# Editing an antibody against truncated hemoglobin GlbO

The target is the bacterial group 2 truncated hemoglobin GlbO: MSNMDEHEIGQLIGEEGFTKMVAAFYQKVKTDDLIGAMYPQDDWAGSEERLREFLIFRFGGSDRYLQKRGHPRLRMRHAPFKIGQAERDRWLKLMNEAMEDVPLDPLAQQHLIAFFTNVADFMRNVDE

The starting antibody Fv, with VH and VL each numbered sequentially: VH: QVQLQESGPGLVKPSQTLSLTCSFSGFPFNSNDIFLGWIRQPSGKGLEWLAYIAVSDAKFYNPSLKSRLTISKDTSKNQVSLKITSVTAADTAVYFCARLTRDDFDYWGQGTLVTVSS VL: DIQMTQSTSSLSASVGDRVTITCRASQRIDGLLAWYQQKPGKAVKLLIYYAKKLQSGVPSRFSGSGSGTDYTLTISSLQQEDFATYFCQQDGVLGITFGQGTKLEIK

The two are predicted to dock like this:
């Protein structure tokens, strides 16, 4: 069982760790044929900043995300897009690859895999 | 001005499908900044979120109940509907329609009681 | 999933009293919490969102506070119309959950 709470996991990763991981993820998303088109094509830096700052906030770091954007309301932000099983699976594939490409504490990585799997599954918004 | 009105069967037999309709008025349902959805309250118990739907047809369900729930909308009639399959006595509750915005559930209907007779 | 616990199910008070109702989350929700008022036969009413922000039309005697896992709703001077059941709620990345409610009764 995990002995660490999310704040402790966030400290293991640090702002630098989240920055590197999210940058690696978006390098893969930019060229992805399934989910790449879902992102604003003229604001990749903004998309990267939003995910990075959200993760830092979610894991007990800076609240810059809340100050700038308010309540995350991730389901509302994703409501314009059809997110089914294929989109969920691709998002997770690219994120898991990004985590392998950067230096990341193994316990933190294991926790993040579980976290991202649960969140991605919940964000599916089409029946079946 | 915002109004939400629930309509339901009152009484449903176990194993049947419970169908609910919410009629809404007083606001445009044309932005994904608004979800319409369902919350229930068994007698003497707390509130349980069931599902909500956006104008884009994006649908979100309580994970513990998802296999039994179907939410849908008919924008031409200003209605949102919920179906719950295979009902038991545990589904006896007051069912509320509610509007979710970035400021949480800001408007609720009066609720409609549904009893599952055994 | 995140459980919301209101440790007090019932609370008695008199008009004019200062009343505090508490809510605890099973994990950090960092201020993403709402408070609701429920009276029999009436629509549920949003009082507070983002832990501390007062909904339009709600009297200023209602206030919210707290951070992390522990939150409070305060009624600074209780009025006759405030006797009701109060629920807290979080909306997290894994769904919406409510506390069990605290019934505020007239003494």
């Amino acid at each position: 069982m995990s002995n660490m709470d999310e704040h402790e996991i966030g400290q293991l990763i640090g702002e630098e760790g989240f920055t590197k991981m999210v940058a690696a993820f978006y390098q893969k998303v930019k060229t992805d044929d399934l989910i790449g088109a879902m992102y604003p094509q003229d604001d990749w830096a903004g998309s990267e900043e939003r995910l990075r700052e959200f993760l830092i906030f979610r894991f007990g770091g800076s609240d810059r995300y809340l100050q700038k954007r308010g309540h995350p309301r991730l389901r509302m932000r994703h409501a314009p897009f059809k997110i089914g099983q294929a989109e969920r699976d691709r998002w997770l594939k690219l994120m898991n690859e990004a985590m392998e490409d950067v230096p990341l504490d193994p316990l933190a990585q294991q926790h993040l895999i579980a976290f991202f799997t649960n969140v991605a599954d919940f964000m599916r918004n089409v029946d079946e | 001005q915002v109004q939400l009105q629930e309509s339901g069967p009152g009484l449903v037999k176990p194993s049947q499908t419970l169908s609910l309709t919410c009629s809404f008025s007083g606001f445009p349902f044309n932005s994904n900044d608004i979800f319409l959805g369902w919350i229930r309250q068994p007698s003497g118990k707390g509130l349980e979120w069931l599902a909500y739907i956006a104008v884009s047809d994006a649908k979100f369900y309580n994970p513990s109940l998802k296999s039994r729930l179907t939410i849908s909308k008919d924008t031409s009639k200003n209605q949102v509907s919920l179906k719950i399959t295979s009902v038991t006595a545990a589904d006896t509750a007051v069912y509320f329609c509610a509007r979710l915005t970035r400021d949480d559930f800001d408007y609720w209907g009066q609720g409609t009681l549904v009893t599952v007779s055994s | 999933d995140i459980q919301m616990t209101q440790s007090t199910s019932s609370l008695s008070a008199s008009v004019g009293d200062r009343v505090t109702i508490t809510c605890r989350a099973s994990q950090r929700i960092d201020g993403l919490l709402a408070w609701y008022q429920q009276k029999p036969g009436k629509a549920v009413k949003l009082l507070i969102y983002y832990a501390k922000k007062l909904q339009s039309g709600v009297p200023s005697r209602f206030s919210g506070s707290g951070s992390g896992t522990d939150y409070t709703l305060t009624i600074s001077s209780l009025q006759q119309e405030d006797f009701a059941t109060y629920f807290c709620q979080q909306d997290g990345v894994l769904g919406i959950t409510f506390g069990q409610g605290t019934k505020l009764e007239i003494k």

All structures and outcomes here are computed predictions that no experiment has tested.

## Around target Phe122 and Arg75

What comes of VL Gly95→Ser, where the CDR-L3 glycine only grazes target Arg75 and Phe122?

The candidate is superior to the start by the score and becomes the baseline. Serine merely brushes Phe122, but neighboring VL Leu94 now rests against that ring, so the benefit may be indirect.

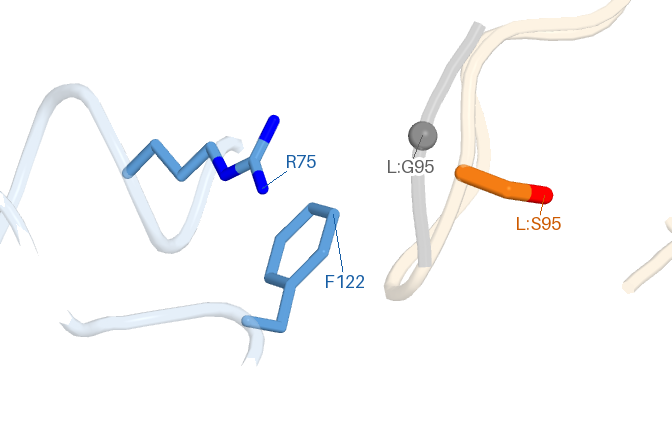
VL Gly95→Ser near Arg75 and Phe122, with the old residue gray, the new one orange and target residues blue. Each close-up shows one of several predicted models, with close polar atoms joined by dashes; the text follows the consensus of the predictions, so the two can differ.

VH Tyr52 lies against target Arg75 and hydrogen-bonds to it, while VL Leu32 touches target His71. How do VH Tyr52→Thr and VL Leu32→Ile fare?

By the score, they are far inferior to the baseline and are dropped. Isoleucine reaches target His71, Pro72 and Arg73, but threonine makes no lasting contact. Losing tyrosine's hold on Arg75 is a plausible cause, though neither edit is tested alone.

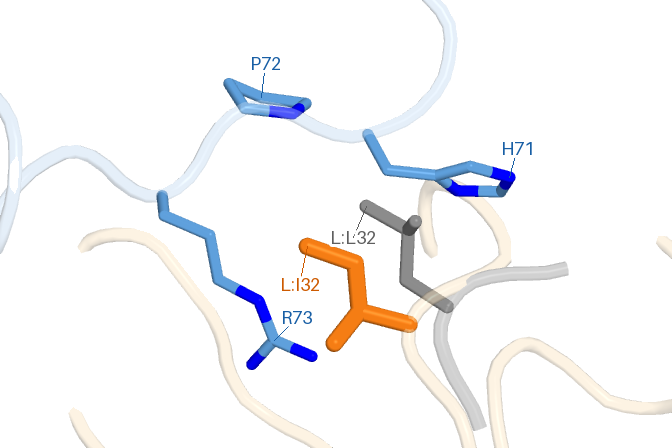
VL Leu32→Ile beside target His71, Pro72 and Arg73, with the old binder overlaid on the new pose.

What about VH Phe35→Leu with VH Phe60→Tyr? The first ring covers target Arg75, Met76 and Ala79, and the second meets target Arg75 and Asn125.

This candidate is about level with the baseline, which stays. Leucine keeps only Met76, while tyrosine adds hydrogen bonds to Asn125 and the Arg75 backbone. A loss and a gain may be cancelling.

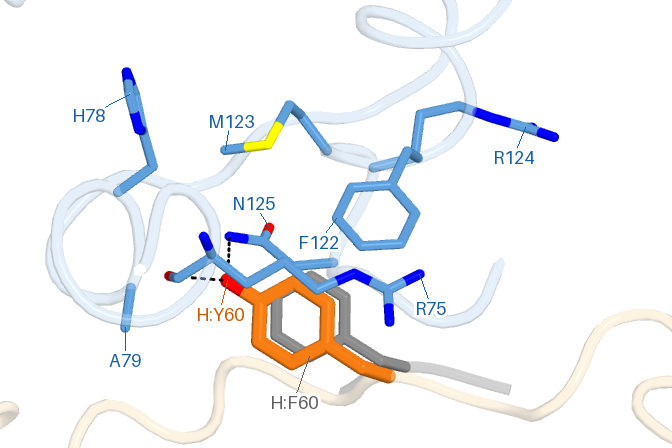
VH Phe60→Tyr among target residues including Arg75 and Asn125.

And VH Phe35→Leu alone, replacing the same ring over target Arg75, Met76 and Ala79?

It is far inferior by the score and is set aside. Leucine again reaches only Met76, and VH Tyr52 loses its hydrogen bond to Arg75. The broad ring appears to support this patch, and VH Tyr60 probably offset its loss in the previous candidate.

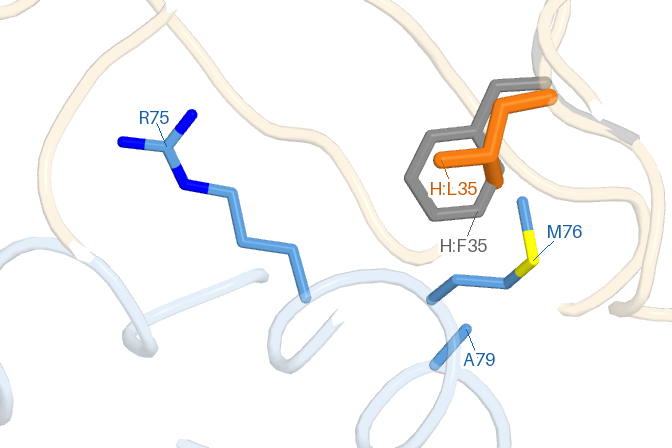
VH Phe35→Leu beside target Arg75, Met76 and Ala79.

## Around target Phe57, His71 and Asn125

VH Asp103 only skims target Arg73, as VL Asp30 does target Phe57. What follows from VH Asp103→His and VL Asp30→His?

The pair is superior by the score, and both edits enter the baseline. VH His103 remains peripheral, but VL His30 settles against target Phe57 and Arg58 and hydrogen-bonds to the Arg58 backbone. A polar ring seems suited to that surface, although the credit cannot be divided between the edits.

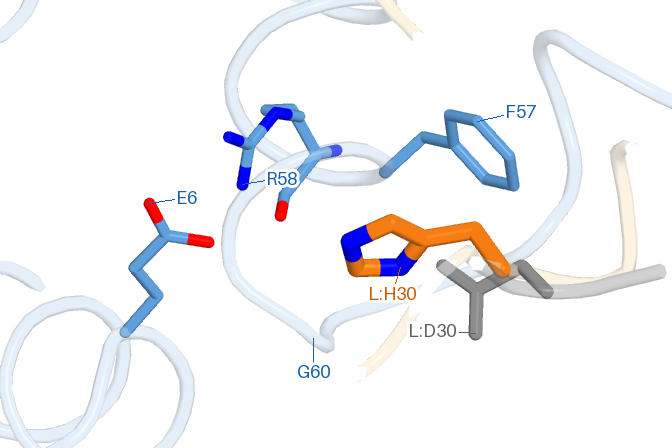
VL Asp30→His near target Glu6, Phe57, Arg58 and Gly60.

How do VH Ala58→Phe and VL Tyr50→Ser compare? The alanine sits against target Ala79 and Asn125, while the tyrosine touches target Gly70 and His71 and hydrogen-bonds to the latter's backbone.

The score rates the candidate far inferior, so the baseline holds. Serine loses steady contact. Phenylalanine touches more of the target, including Pro80 through Lys82, but VH Lys59 and Tyr61 lose their polar links to target Asn125 and Asp127. Its bulk may displace that stretch of CDR-H2.

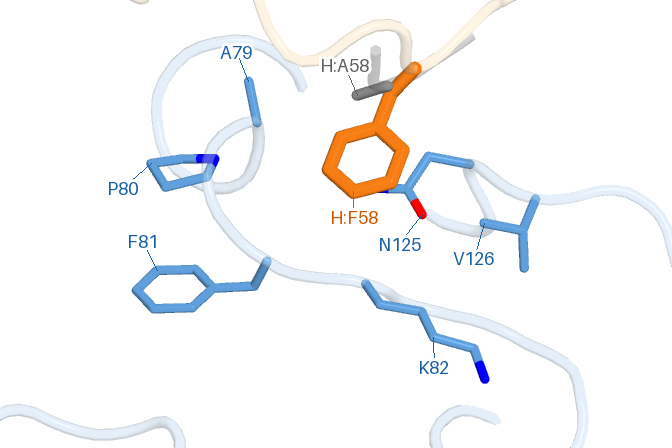
VH Ala58→Phe with target Ala79 through Lys82, Asn125 and Val126.

What if VH Phe60→Tyr, at the ring touching target Arg75 and Asn125, comes with VL Tyr50→Leu, at the ring on target Gly70 and His71?

This combination proves superior by the score and becomes the baseline. The new tyrosine keeps the ring contacts and hydrogen-bonds to the Arg75 backbone, while leucine still touches His71. Elsewhere, VL Arg28 and His30 gain contacts with target Glu6. The added hydroxyl plausibly helps, though it is not isolated here.

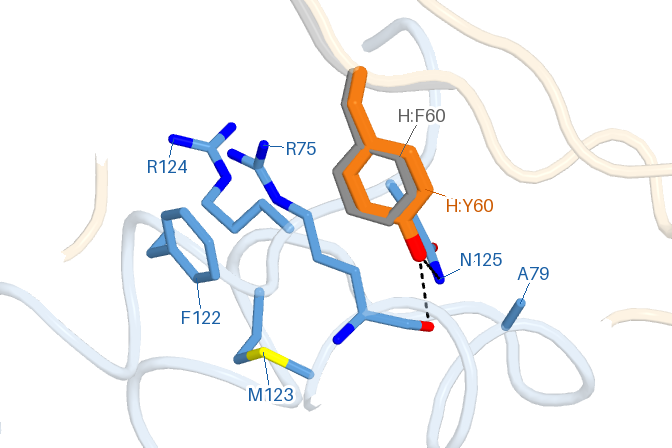
VH Phe60→Tyr with target Arg75, Ala79 and Phe122 through Asn125.

VH Ala58 touches target Ala79 and Asn125, and VH Tyr60 now engages target Arg75 and Asn125. Where do VH Ala58→Thr and VH Tyr60→Glu lead?

The result is far inferior by the score and is discarded. Glutamate forms a salt bridge with Arg75, but threonine keeps only Ala79, and VH Lys59 lets go of target Asn125 and Asp127. Charge pairing apparently cannot make up for the lost packing and bonds.

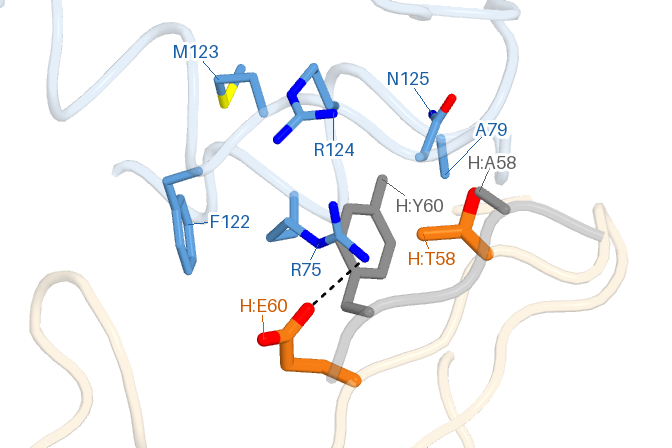
VH Tyr60→Glu and VH Ala58→Thr near target Arg75, Ala79 and Asn125.

What do VH Tyr60→Thr and VL Leu94→Asp do? The tyrosine holds target Arg75 and Asn125, and the leucine nestles against target Asn118, Val119 and Phe122.

They are far inferior by the score, and neither is kept. Threonine touches Arg75 without the hydrogen bond, and aspartate scarcely reaches Phe122. A charge probably suits this largely nonpolar patch poorly, but either edit could explain the decline.

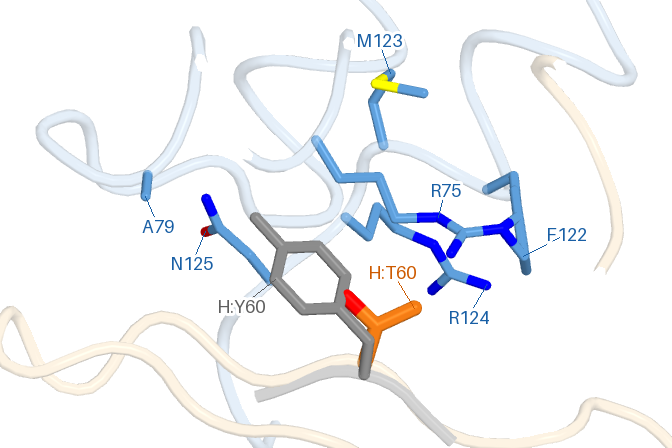
VH Tyr60→Thr near target Arg75, Phe122 and Asn125.

VH Phe35 covers target Arg75, Met76 and Ala79, while VH Lys59 has a backbone hydrogen bond with target Asn125 and a salt bridge with Asp127. What happens with VH Phe35→Glu and VH Lys59→Thr?

The baseline stays, as this candidate is far inferior by the score. Threonine preserves the backbone bond but not the salt bridge. Glutamate touches only Met76, and VH Tyr52 releases Arg75. This echoes leucine at VH 35 and again suggests that the ring matters.

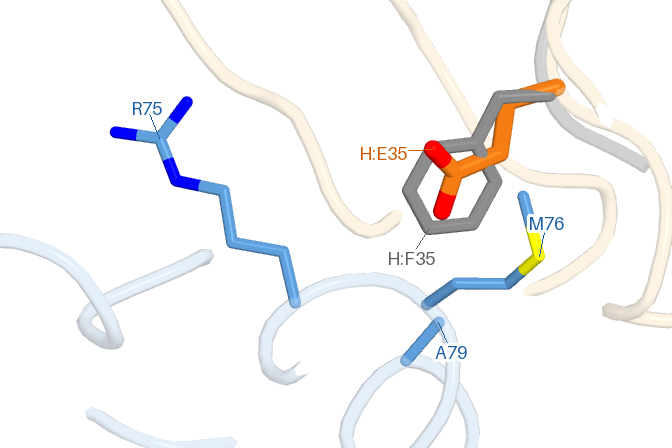
VH Phe35→Glu beside target Arg75, Met76 and Ala79.

## The target's His71–Arg73 loop

Both VH Arg102, through its backbone, and VH Asp104, through a salt bridge, hold target Arg73. What is the effect of VH Arg102→Trp and VH Asp104→Glu?

The score is essentially unchanged, and the edits are not adopted. Both links survive, as fits a backbone bond and a conserved charge. Tryptophan also lies against target Arg73, Met76 and Arg77, without evident benefit.

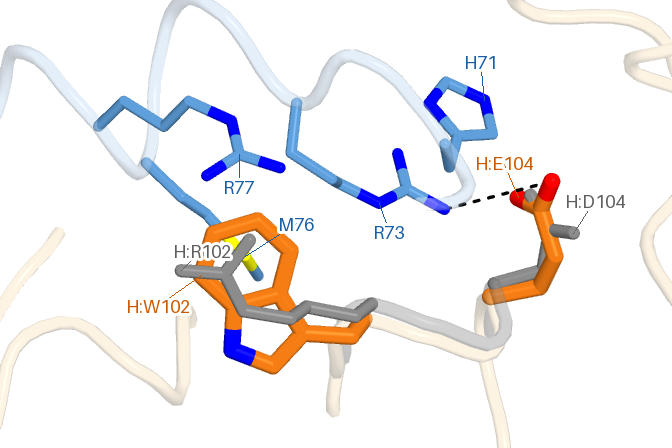
VH Arg102→Trp and VH Asp104→Glu with target His71, Arg73, Met76 and Arg77.

How about VH Asp57→Ser, where aspartate grazes target Asn125, with VL Leu32→His, where leucine rests on target His71 and Pro72?

Far inferior by the score, the pair is dropped. Both new residues keep their predecessors' contacts, so these do not explain the result. Shifts elsewhere, such as VL Arg28 leaving target Glu6, might contribute.

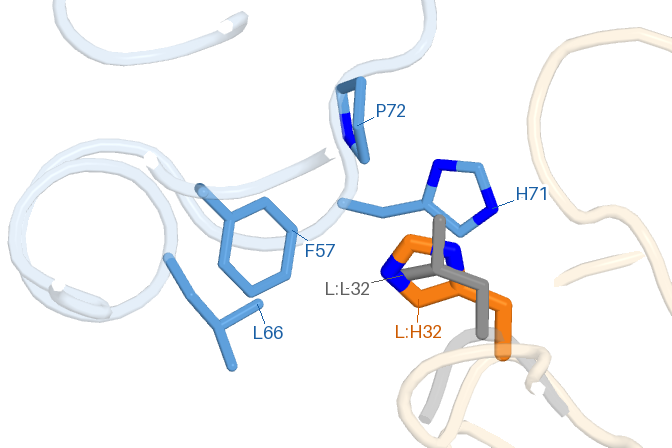
VL Leu32→His near target Phe57, Leu66, His71 and Pro72.

And VH Arg102→Gly with VL Leu32→Phe, changing the residue backbone-bonded to target Arg73 and the one on target His71 and Pro72?

This candidate is inferior by the score and is not retained. Glycine keeps the bond and phenylalanine adds target Phe57 and Leu66, but VH Thr101 loses its own backbone bond to Arg73. Glycine may loosen CDR-H3, or the larger ring may fit less well.

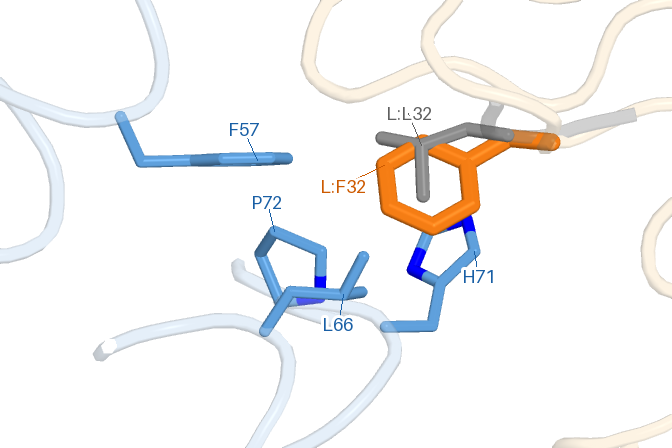
VL Leu32→Phe near target Phe57, Leu66, His71 and Pro72.

## Around target Asp5 and Ala79

VL Arg28 forms a salt bridge with target Asp5 and touches Glu6 and His7, while VL Ser95 brushes target Phe122. What do VL Arg28→Leu and VL Ser95→Phe bring?

By the score they are inferior, leaving the baseline in place. Leucine finds no steady partner, and phenylalanine still only skims Phe122. Losing the charge pair is a likely contributor.

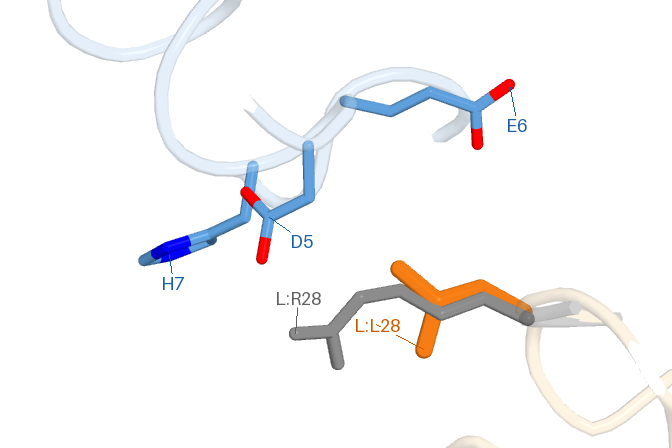
VL Arg28→Leu near target Asp5, Glu6 and His7.

What does VH Ser56→Phe do where serine hydrogen-bonds to the backbone of target Ala79?

It comes out about even by the score and is not carried forward. The ring leans on target Ala79 and Pro80, seemingly trading a hydrogen bond for packing of similar worth.

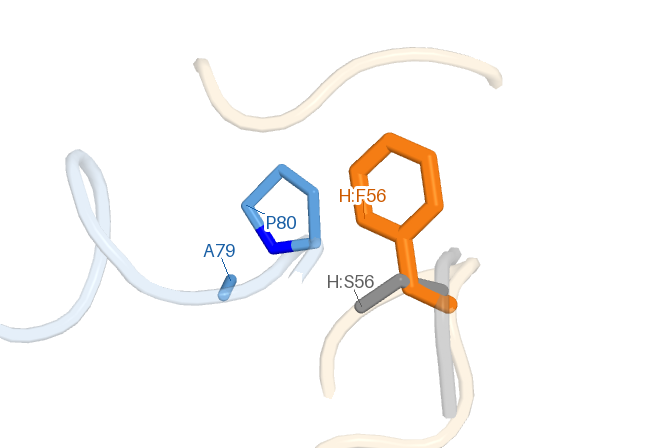
VH Ser56→Phe beside target Ala79 and Pro80.

## The whole interface

Which design is best overall?

It carries VH Phe60→Tyr and Asp103→His with VL Asp30→His, Tyr50→Leu and Gly95→Ser. It is far superior to the start by the score, and its interface is predicted with confidence.

Its sequence is: VH: QVQLQESGPGLVKPSQTLSLTCSFSGFPFNSNDIFLGWIRQPSGKGLEWLAYIAVSDAKYYNPSLKSRLTISKDTSKNQVSLKITSVTAADTAVYFCARLTRHDFDYWGQGTLVTVSS VL: DIQMTQSTSSLSASVGDRVTITCRASQRIHGLLAWYQQKPGKAVKLLIYLAKKLQSGVPSRFSGSGSGTDYTLTISSLQQEDFATYFCQQDGVLSITFGQGTKLEIK

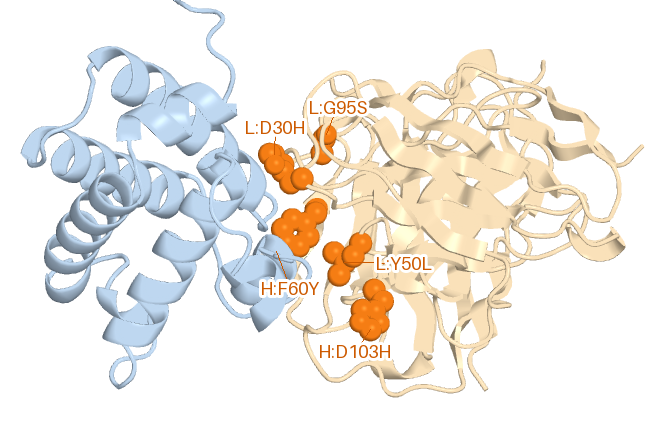
The final complex, with the target pale blue, the binder pale orange and side chains that differ from the start as orange spheres.

What does this target want from a binder?

The predictions favor aromatic side chains around target Arg75: phenylalanine at VH 35 and hydrogen-bonding tyrosines at VH 52 and 60. They also favor a small VH Ala58, with VH Lys59 and Tyr61 securing the target's Asn125–Asp127 stretch. Leucines suit VL 32 and 50 by target His71, and VL 94 by target Phe122. Acidic VH 104 and VL 91 pair with target Arg73, while VL Arg28 and His30 meet target Asp5 and Glu6. Serine is preferred to glycine at VL 95.

Although much of the evidence comes from paired edits, the predictions argue against removing the rings around Arg75, even for an opposite charge, and against enlarging VH 58, replacing VL Leu32 or charging VL 94. Extra contact from a bulky side chain does not by itself improve predicted binding.